# A nanobody against a DUF3906 family protein

The target was a small DUF3906 family protein from Paenibacillaceae. Its binding site comprised a helix, met mainly by the nanobody's CDR2, and a neighbouring strand, met by CDR3.

Target sequence: MFLYKIELQLPEGKQAHLIVLAATDEKAFSYVESHVQRHYLHMPELQSIAIVEKKRTDPGSGYLIEG

Starting nanobody: QVQLQESGGGLVQPGSSLRLSCAASGFTFEDHAMHWVRQAPGKGPEWVSIILLLGSIKNYATSVKGRFSISRDNPSKTLYLQMNSLRPEDSAVYYCARDKGGIIDLNGSLGGIDYRGQGTQVTVSS

Co-folded model of the target and the binder:
């Protein structure tokens, strides 16, 4: 099981980040799609989706997010 | 052995509709974003559309936006392209293609494709 940090590129240079748990990269992408679909009332014009960090899940695992 | 088999092409008049199908096998279909790509005679390949893994997020080339609709049925391992209001410039061989993952470019990138099928011919003429 891995903790993923996913970066979404949005219009006008805006970004969003998702943190998801998944067994594989492919499942992480499907979970991102599910979260994005449920989060937005009107789907933004998503430009790209990228796995930017991935690590094994242990107690204390996490990501620092600035901003 | 990844296999992608397109069907549904044909000769039609301008303004007609066609529905393309792509049967996928040899990989976990629902684990991949999928593309349609087309290639007219003597031209380079042109990205047409992408659909993400669950089928809820999609995008299109500006030349087909509003006329074409991509969809997928994960249980049947099938990708579709509904083509409406066809024009002579839509004439091409249409390819079903698999995205390799890692980074998914929703604005169309041929570099994200690792496999494509043999294609189905679409010809739009009066």

All structures and binding changes here were computed by a prediction model, and none was measured. Residues are numbered sequentially along each chain, not by an antibody scheme. Every mutation was made in the binder, on the best design so far.

## The loops facing the helix and strand

The first design combined L53->Q and I104->L. Binder L53 lay against target F29 and S30 and made a backbone hydrogen bond to E33, while binder I104 touched target F29 and paired backbones with I49. Predicted binding after these mutations was much weaker, and the binder could not be placed reliably. Adding polarity and changing the branching around target F29 may have spoiled a hydrophobic fit, but neither mutation was tested alone.

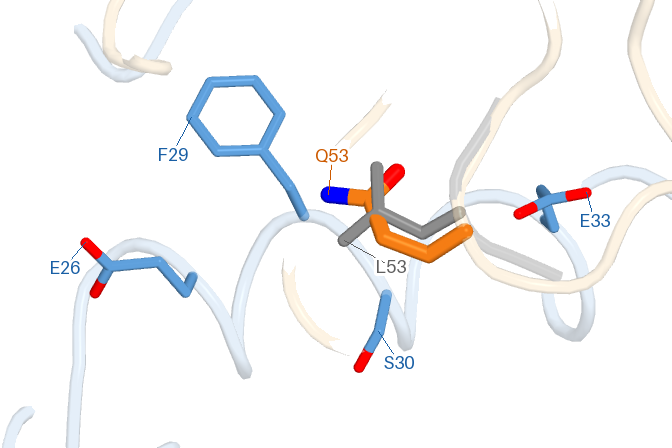
L53->Q beside target E26, F29, S30 and E33, with the old side chain gray, the new one orange and target residues blue. Dashes in these pictures mark polar contacts in a single prediction; the discussion ignores those that don't recur across predictions.

Next came L52->N and I103->M, at residues that rested on target E33 and A50, respectively. The pair left the nanobody a much weaker predicted binder. No dependable complex emerged, so a loss of packing from the polar asparagine or the flexible methionine was only a possibility.

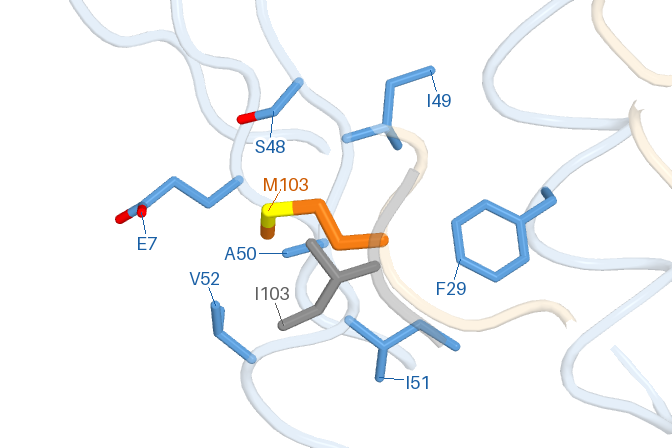
I103->M, overlaid on the earlier pose, near target F29, S48, I49, A50 and I51.

S56->L replaced a serine that touched target Q37 and hydrogen-bonded to E33 through both backbone and side chain. The variant showed essentially unchanged predicted binding. Leucine kept the backbone bond and lay against target E33 and Q37, perhaps making up for the lost hydroxyl. The starting sequence remained the best design so far.

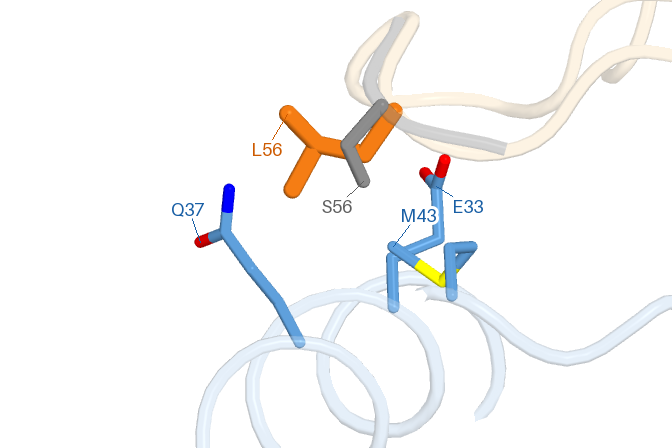
S56->L with target E33, Q37 and M43.

D105->P and L106->F were made together. Binder D105 only grazed target Q47 and S48, while binder L106 sat against target L46, Q47 and I49 and paired backbones with Q47. Binding afterwards was predicted to be stronger, and both mutations were carried forward. The new residues kept the same partners. Elsewhere, binder L52 reached target I49, while binder D31, I57 and N107 lost their respective salt bridge, packing and hydrogen bond with target K27, M43 and Q47. Proline may have stiffened the loop, or the aromatic ring may have covered the strand better.

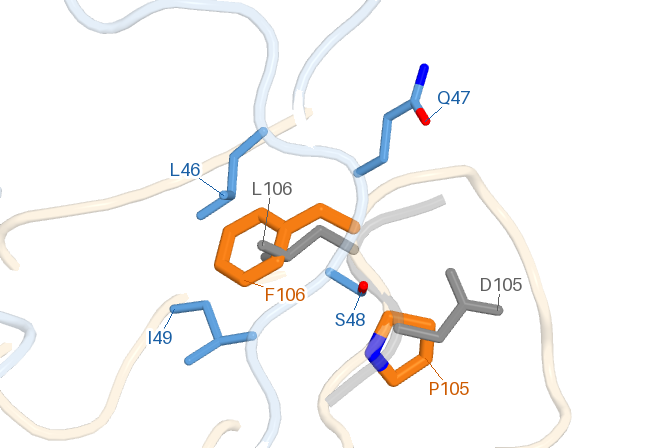
D105->P and L106->F with target L46, Q47, S48 and I49.

## The CDR2 turn and the CDR3 strand

L54->G was paired with S56->L. Binder L54 leaned on target S30 and E33, binder S56 touched target Q37, and both hydrogen-bonded to target E33. The mutations left a much weaker binder in the model. Both backbone bonds survived and binder I57 reached target M43 and L46, but position 54 lost its packing and the new leucine contacted only target E33. Since S56->L had been neutral earlier, removing the L54 side chain was the likelier cause.

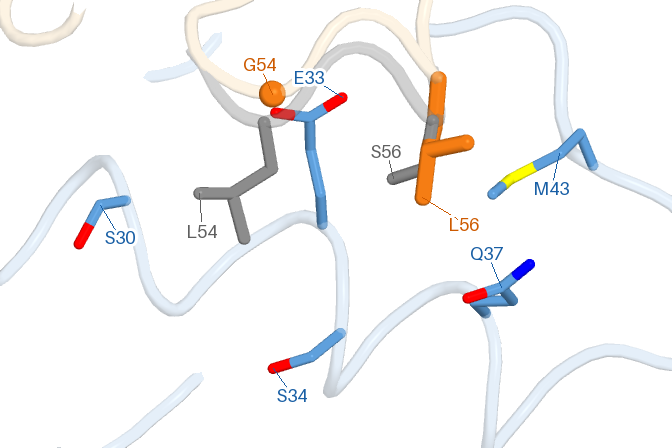
L54->G and S56->L with target S30, E33, S34, Q37 and M43.

Another design joined S56->L, at the serine bonded to target E33, with G102->L, at a glycine that paired backbones with target I51. This variant showed greatly reduced predicted binding. Binder L102 lost the backbone bond and only skimmed target F29, A50 and I51, while position 56 lost its side-chain bond. Packing also shifted elsewhere, suggesting that the binder had been nudged out of place.

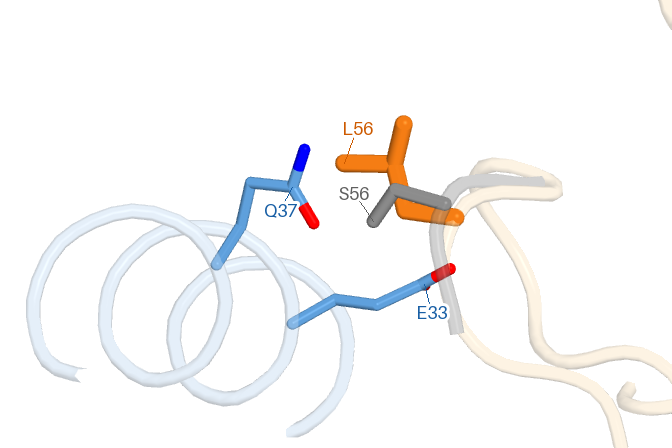
S56->L with target E33 and Q37.

G102->L was then made alone, opposite target I51. Predicted binding after this mutation was weaker, though by less than with S56->L alongside it. The backbone bond to target I51 persisted, so the contacts did not explain the drop. Glycine may allow a loop shape or a close approach that suits leucine less well.

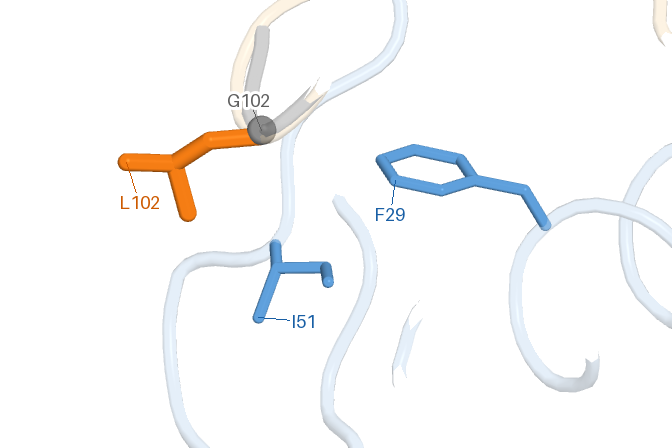
G102->L with target F29 and I51.

L54->G alone removed the side chain lying on target S30 and E33. It left the nanobody a far weaker predicted binder. Glycine retained the backbone bond to target E33, and binder S56 exchanged its packing on target Q37 for a hydrogen bond. The leucine probably mattered for covering the helix, and glycine may also have loosened the turn.

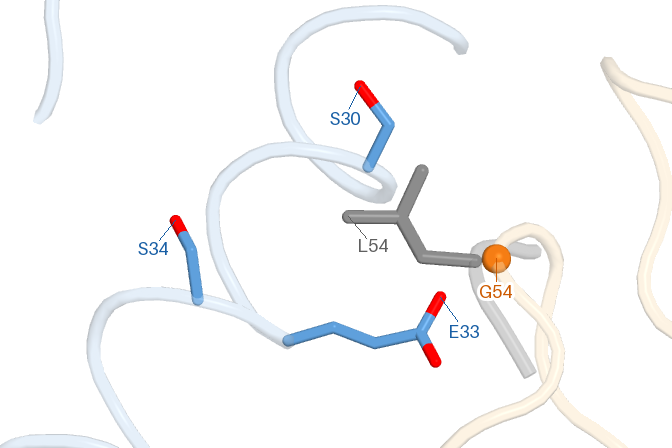
L54->G with target S30, E33 and S34.

F106->S replaced the ring that contacted target L46, Q47 and I49. The variant showed sharply reduced computed binding, with no trustworthy placement on the target. A small polar side chain was probably unable to cover this largely hydrophobic patch.

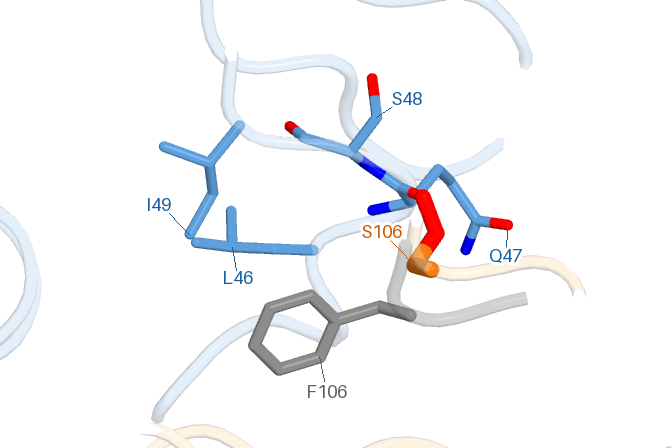
F106->S with target L46, Q47, S48 and I49.

G55->E came with I104->A. Binder G55 made a backbone hydrogen bond to target E33, and binder I104 touched target F29 while pairing with I49. Binding after the two mutations was predicted to be much weaker, and the pose was too uncertain to read. Repulsion between the new glutamate and target E33, or lost packing on target F29, could each have contributed.

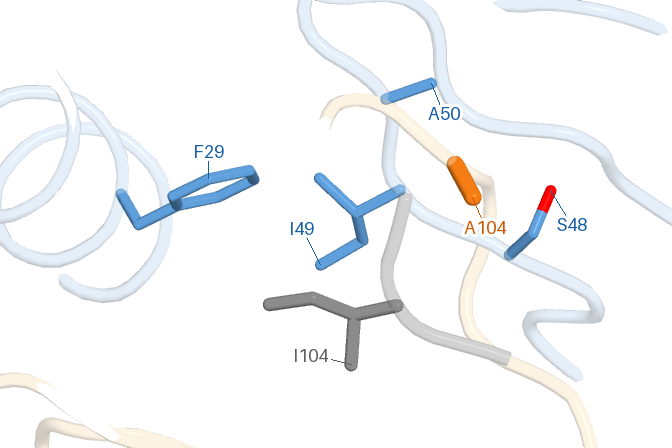
I104->A, overlaid on the earlier pose, near target F29, S48, I49 and A50.

G55->N and S56->R altered adjacent residues that both hydrogen-bonded to target E33. They left a far weaker binder in the prediction. Binder N55 lost its bond and hardly reached target E33. Binder R56 kept its backbone bond and the contact with target Q37, but formed no salt bridge to replace the serine's side-chain bond. The geometry of the turn seemed to matter more than an opposing charge.

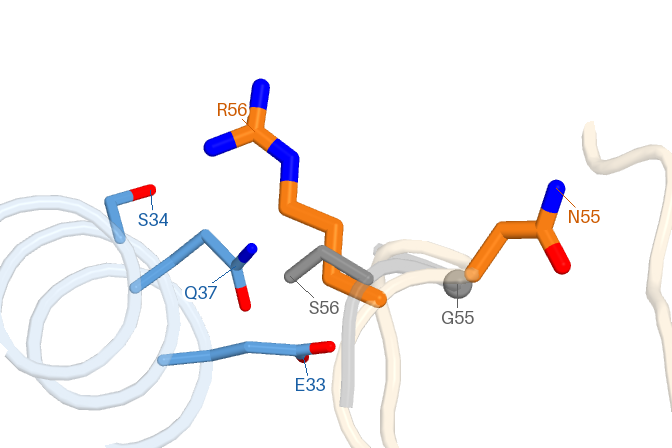
G55->N and S56->R with target E33, S34 and Q37.

L54->I and G55->R changed the leucine on target S30 and E33 and the glycine bonded to E33. The variant showed much poorer predicted binding and had no reliable pose. A beta-branched residue, or a side chain in place of glycine, may have strained the turn.

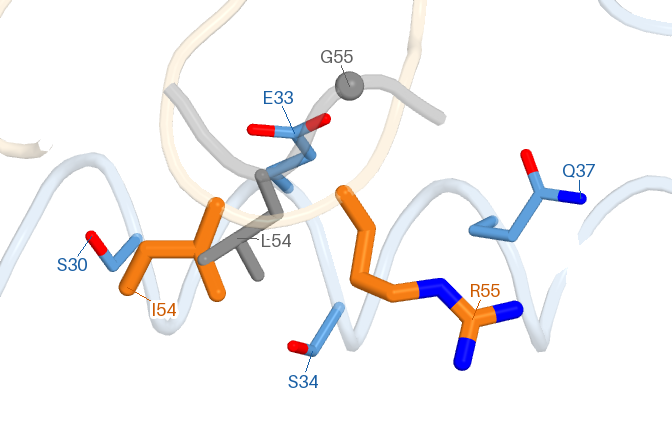
L54->I and G55->R, overlaid on the earlier pose, near target S30, E33, S34 and Q37.

L54->F and G55->Y put aromatic rings at the same two positions, whose backbones had held target E33. Modelled binding afterwards was much weaker. The complex was too uncertain to assign contacts, although the loss of binder G55 was a plausible cause shared with the previous three designs.

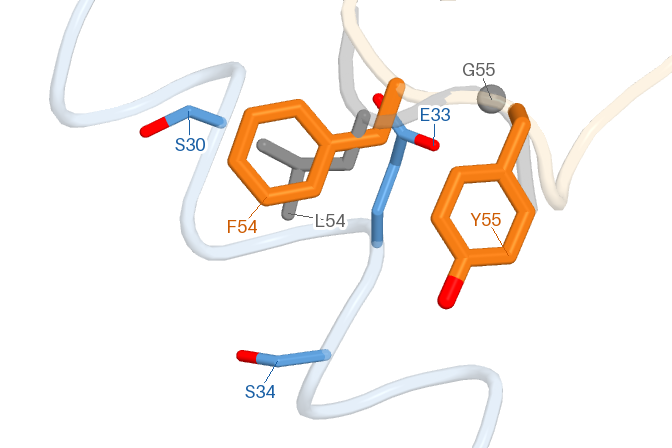
L54->F and G55->Y with target S30, E33 and S34.

## The groove between helix and strand, and its rim

L52->F was combined with the reversion F106->L. Binder L52 touched target E33 and I49, and binder F106 lay on target L46, Q47 and I49. The pair left a stronger predicted binder, which became the best design so far. Binder F52 spanned target F29, V32, E33 and I49, and binder L106 added target S48. Binder I57 regained target M43, while binder L53 lost its bond to target E33, and binder L54 and S56 came away from target S30 and Q37. The larger ring plausibly filled the groove between helix and strand, though this design alone could not separate the two mutations.

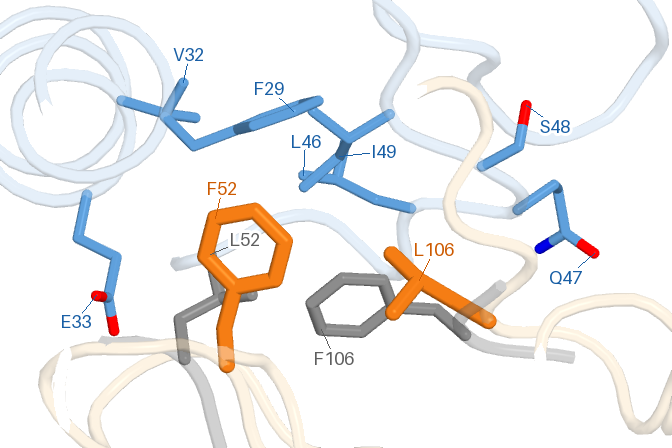
L52->F and F106->L with target F29, V32, E33 and L46 through I49.

N59->W and G102->R followed. Binder N59 only brushed target E45 and L46, and binder G102 paired with target I51. The variant showed greatly reduced predicted binding. Yet binder W59 rested on target E45, and binder R102 kept the backbone bond while forming a salt bridge with target D25. These added contacts did not explain the result, though a cost of replacing glycine would agree with G102->L.

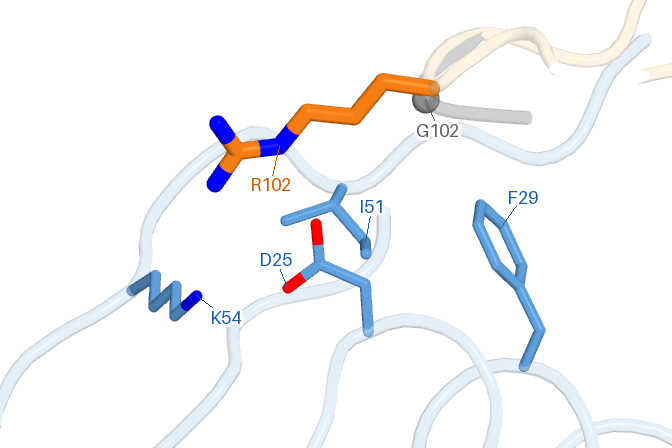
G102->R with target D25, F29, I51 and K54.

L106->F restored the ring where leucine touched target L46 through I49. Predicted binding after this mutation was stronger, and it was carried forward. Binder F106 kept the backbone bond to target Q47 but packed only against Q47 and I49, and binder I57 lost its bond to target E33. The contacts alone did not account for the gain, though the broad ring may have fitted the surface better. The result also implied that L52->F had driven the preceding improvement.

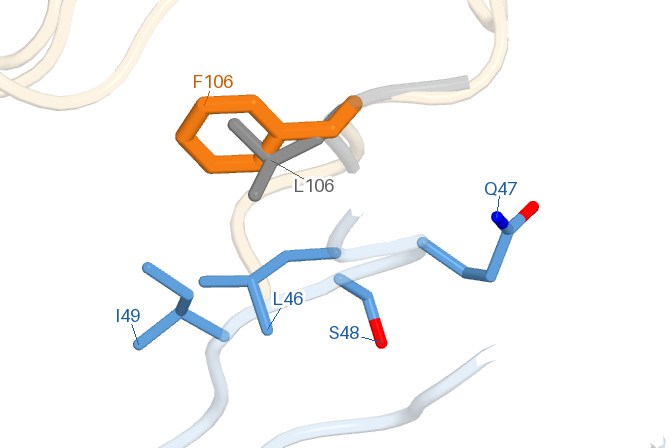
L106->F with target L46, Q47, S48 and I49.

G102->L, at the glycine paired with target I51, was repeated with both new phenylalanines present. It left a weaker binder in the model. Leucine kept the backbone bond and even added packing on target I51, again suggesting that glycine's value lay in the shape it allowed the loop.

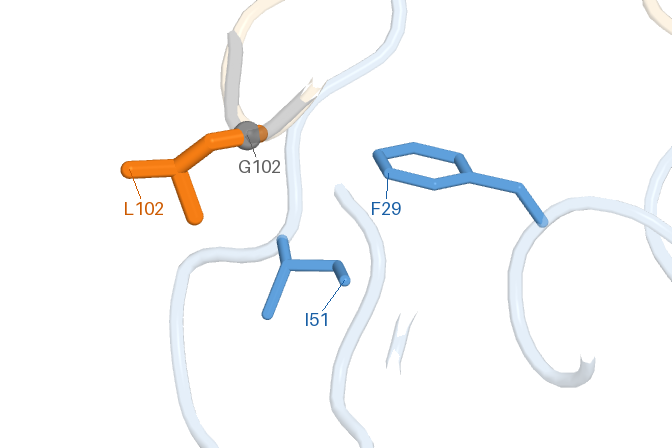
G102->L beside target F29 and I51.

S56->G and N107->G removed a hydroxyl bonded to target E33 and an amide that scarcely met target Q47. The variant showed much lower predicted binding. Binder G56 kept only its backbone bond, and binder G107 remained marginal. Because S56->L had once removed the hydroxyl without penalty, added flexibility or lost side-chain bulk seemed a better explanation than that bond alone.

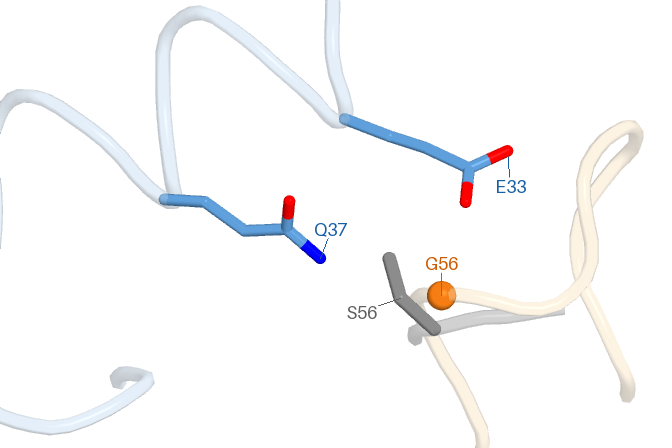
S56->G with target E33 and Q37.

L54->G was also repeated, now at a leucine that packed only against target E33. Binding after the mutation was predicted to be weaker. Glycine kept the backbone bond but lost the packing. The penalty was smaller than before, perhaps because the leucine no longer touched target S30 and binder F52 helped anchor the loop.

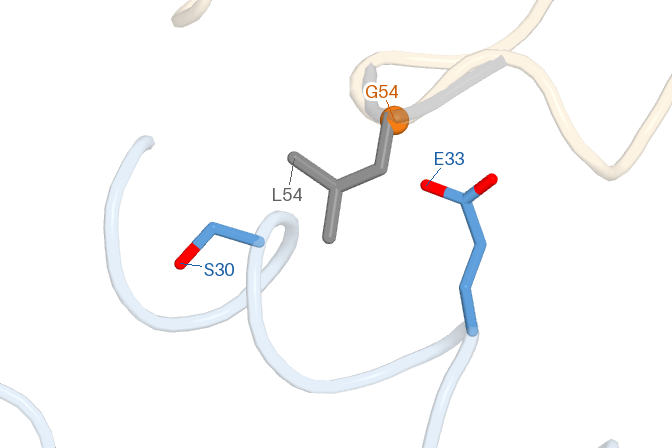
L54->G with target S30 and E33.

## The whole interface

The best design overall carried L52->F, D105->P and L106->F, and was predicted to bind far more strongly than the start. Its confidently modelled interface included salt bridges from binder D31 and framework K65 to target K27 and E45, respectively.

Final nanobody: QVQLQESGGGLVQPGSSLRLSCAASGFTFEDHAMHWVRQAPGKGPEWVSIIFLLGSIKNYATSVKGRFSISRDNPSKTLYLQMNSLRPEDSAVYYCARDKGGIIPFNGSLGGIDYRGQGTQVTVSS

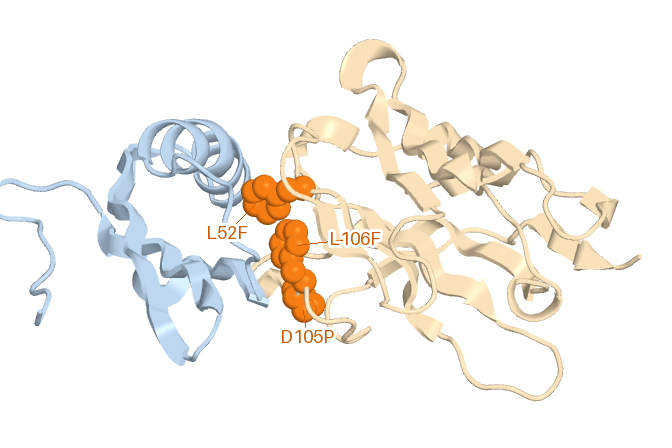
The final complex, with the target pale blue, the binder pale orange and side chains that differ from the start as orange spheres.

The predictions favored phenylalanine at binder position 52, between the target's helix and strand, and at 106, over target Q47 and I49. Around target E33, they favored a CDR2 turn offering backbone hydrogen bonds, with leucine at 54, glycine at 55 and serine at 56, where leucine was tolerated in the starting design. Along the strand, they favored binder G102, I104 and F106 pairing backbones with target I51, I49 and Q47. Binder P105 was compatible with that pairing, but its own contribution was never isolated.

The clearest changes to avoid were glycine at binder position 54, serine at 106 and a bulky residue at 102, even one that added contacts. Designs that replaced binder G55 or the hydrophobic L53, I103 or I104 were also disfavored, although each carried a second mutation that may have shared the blame.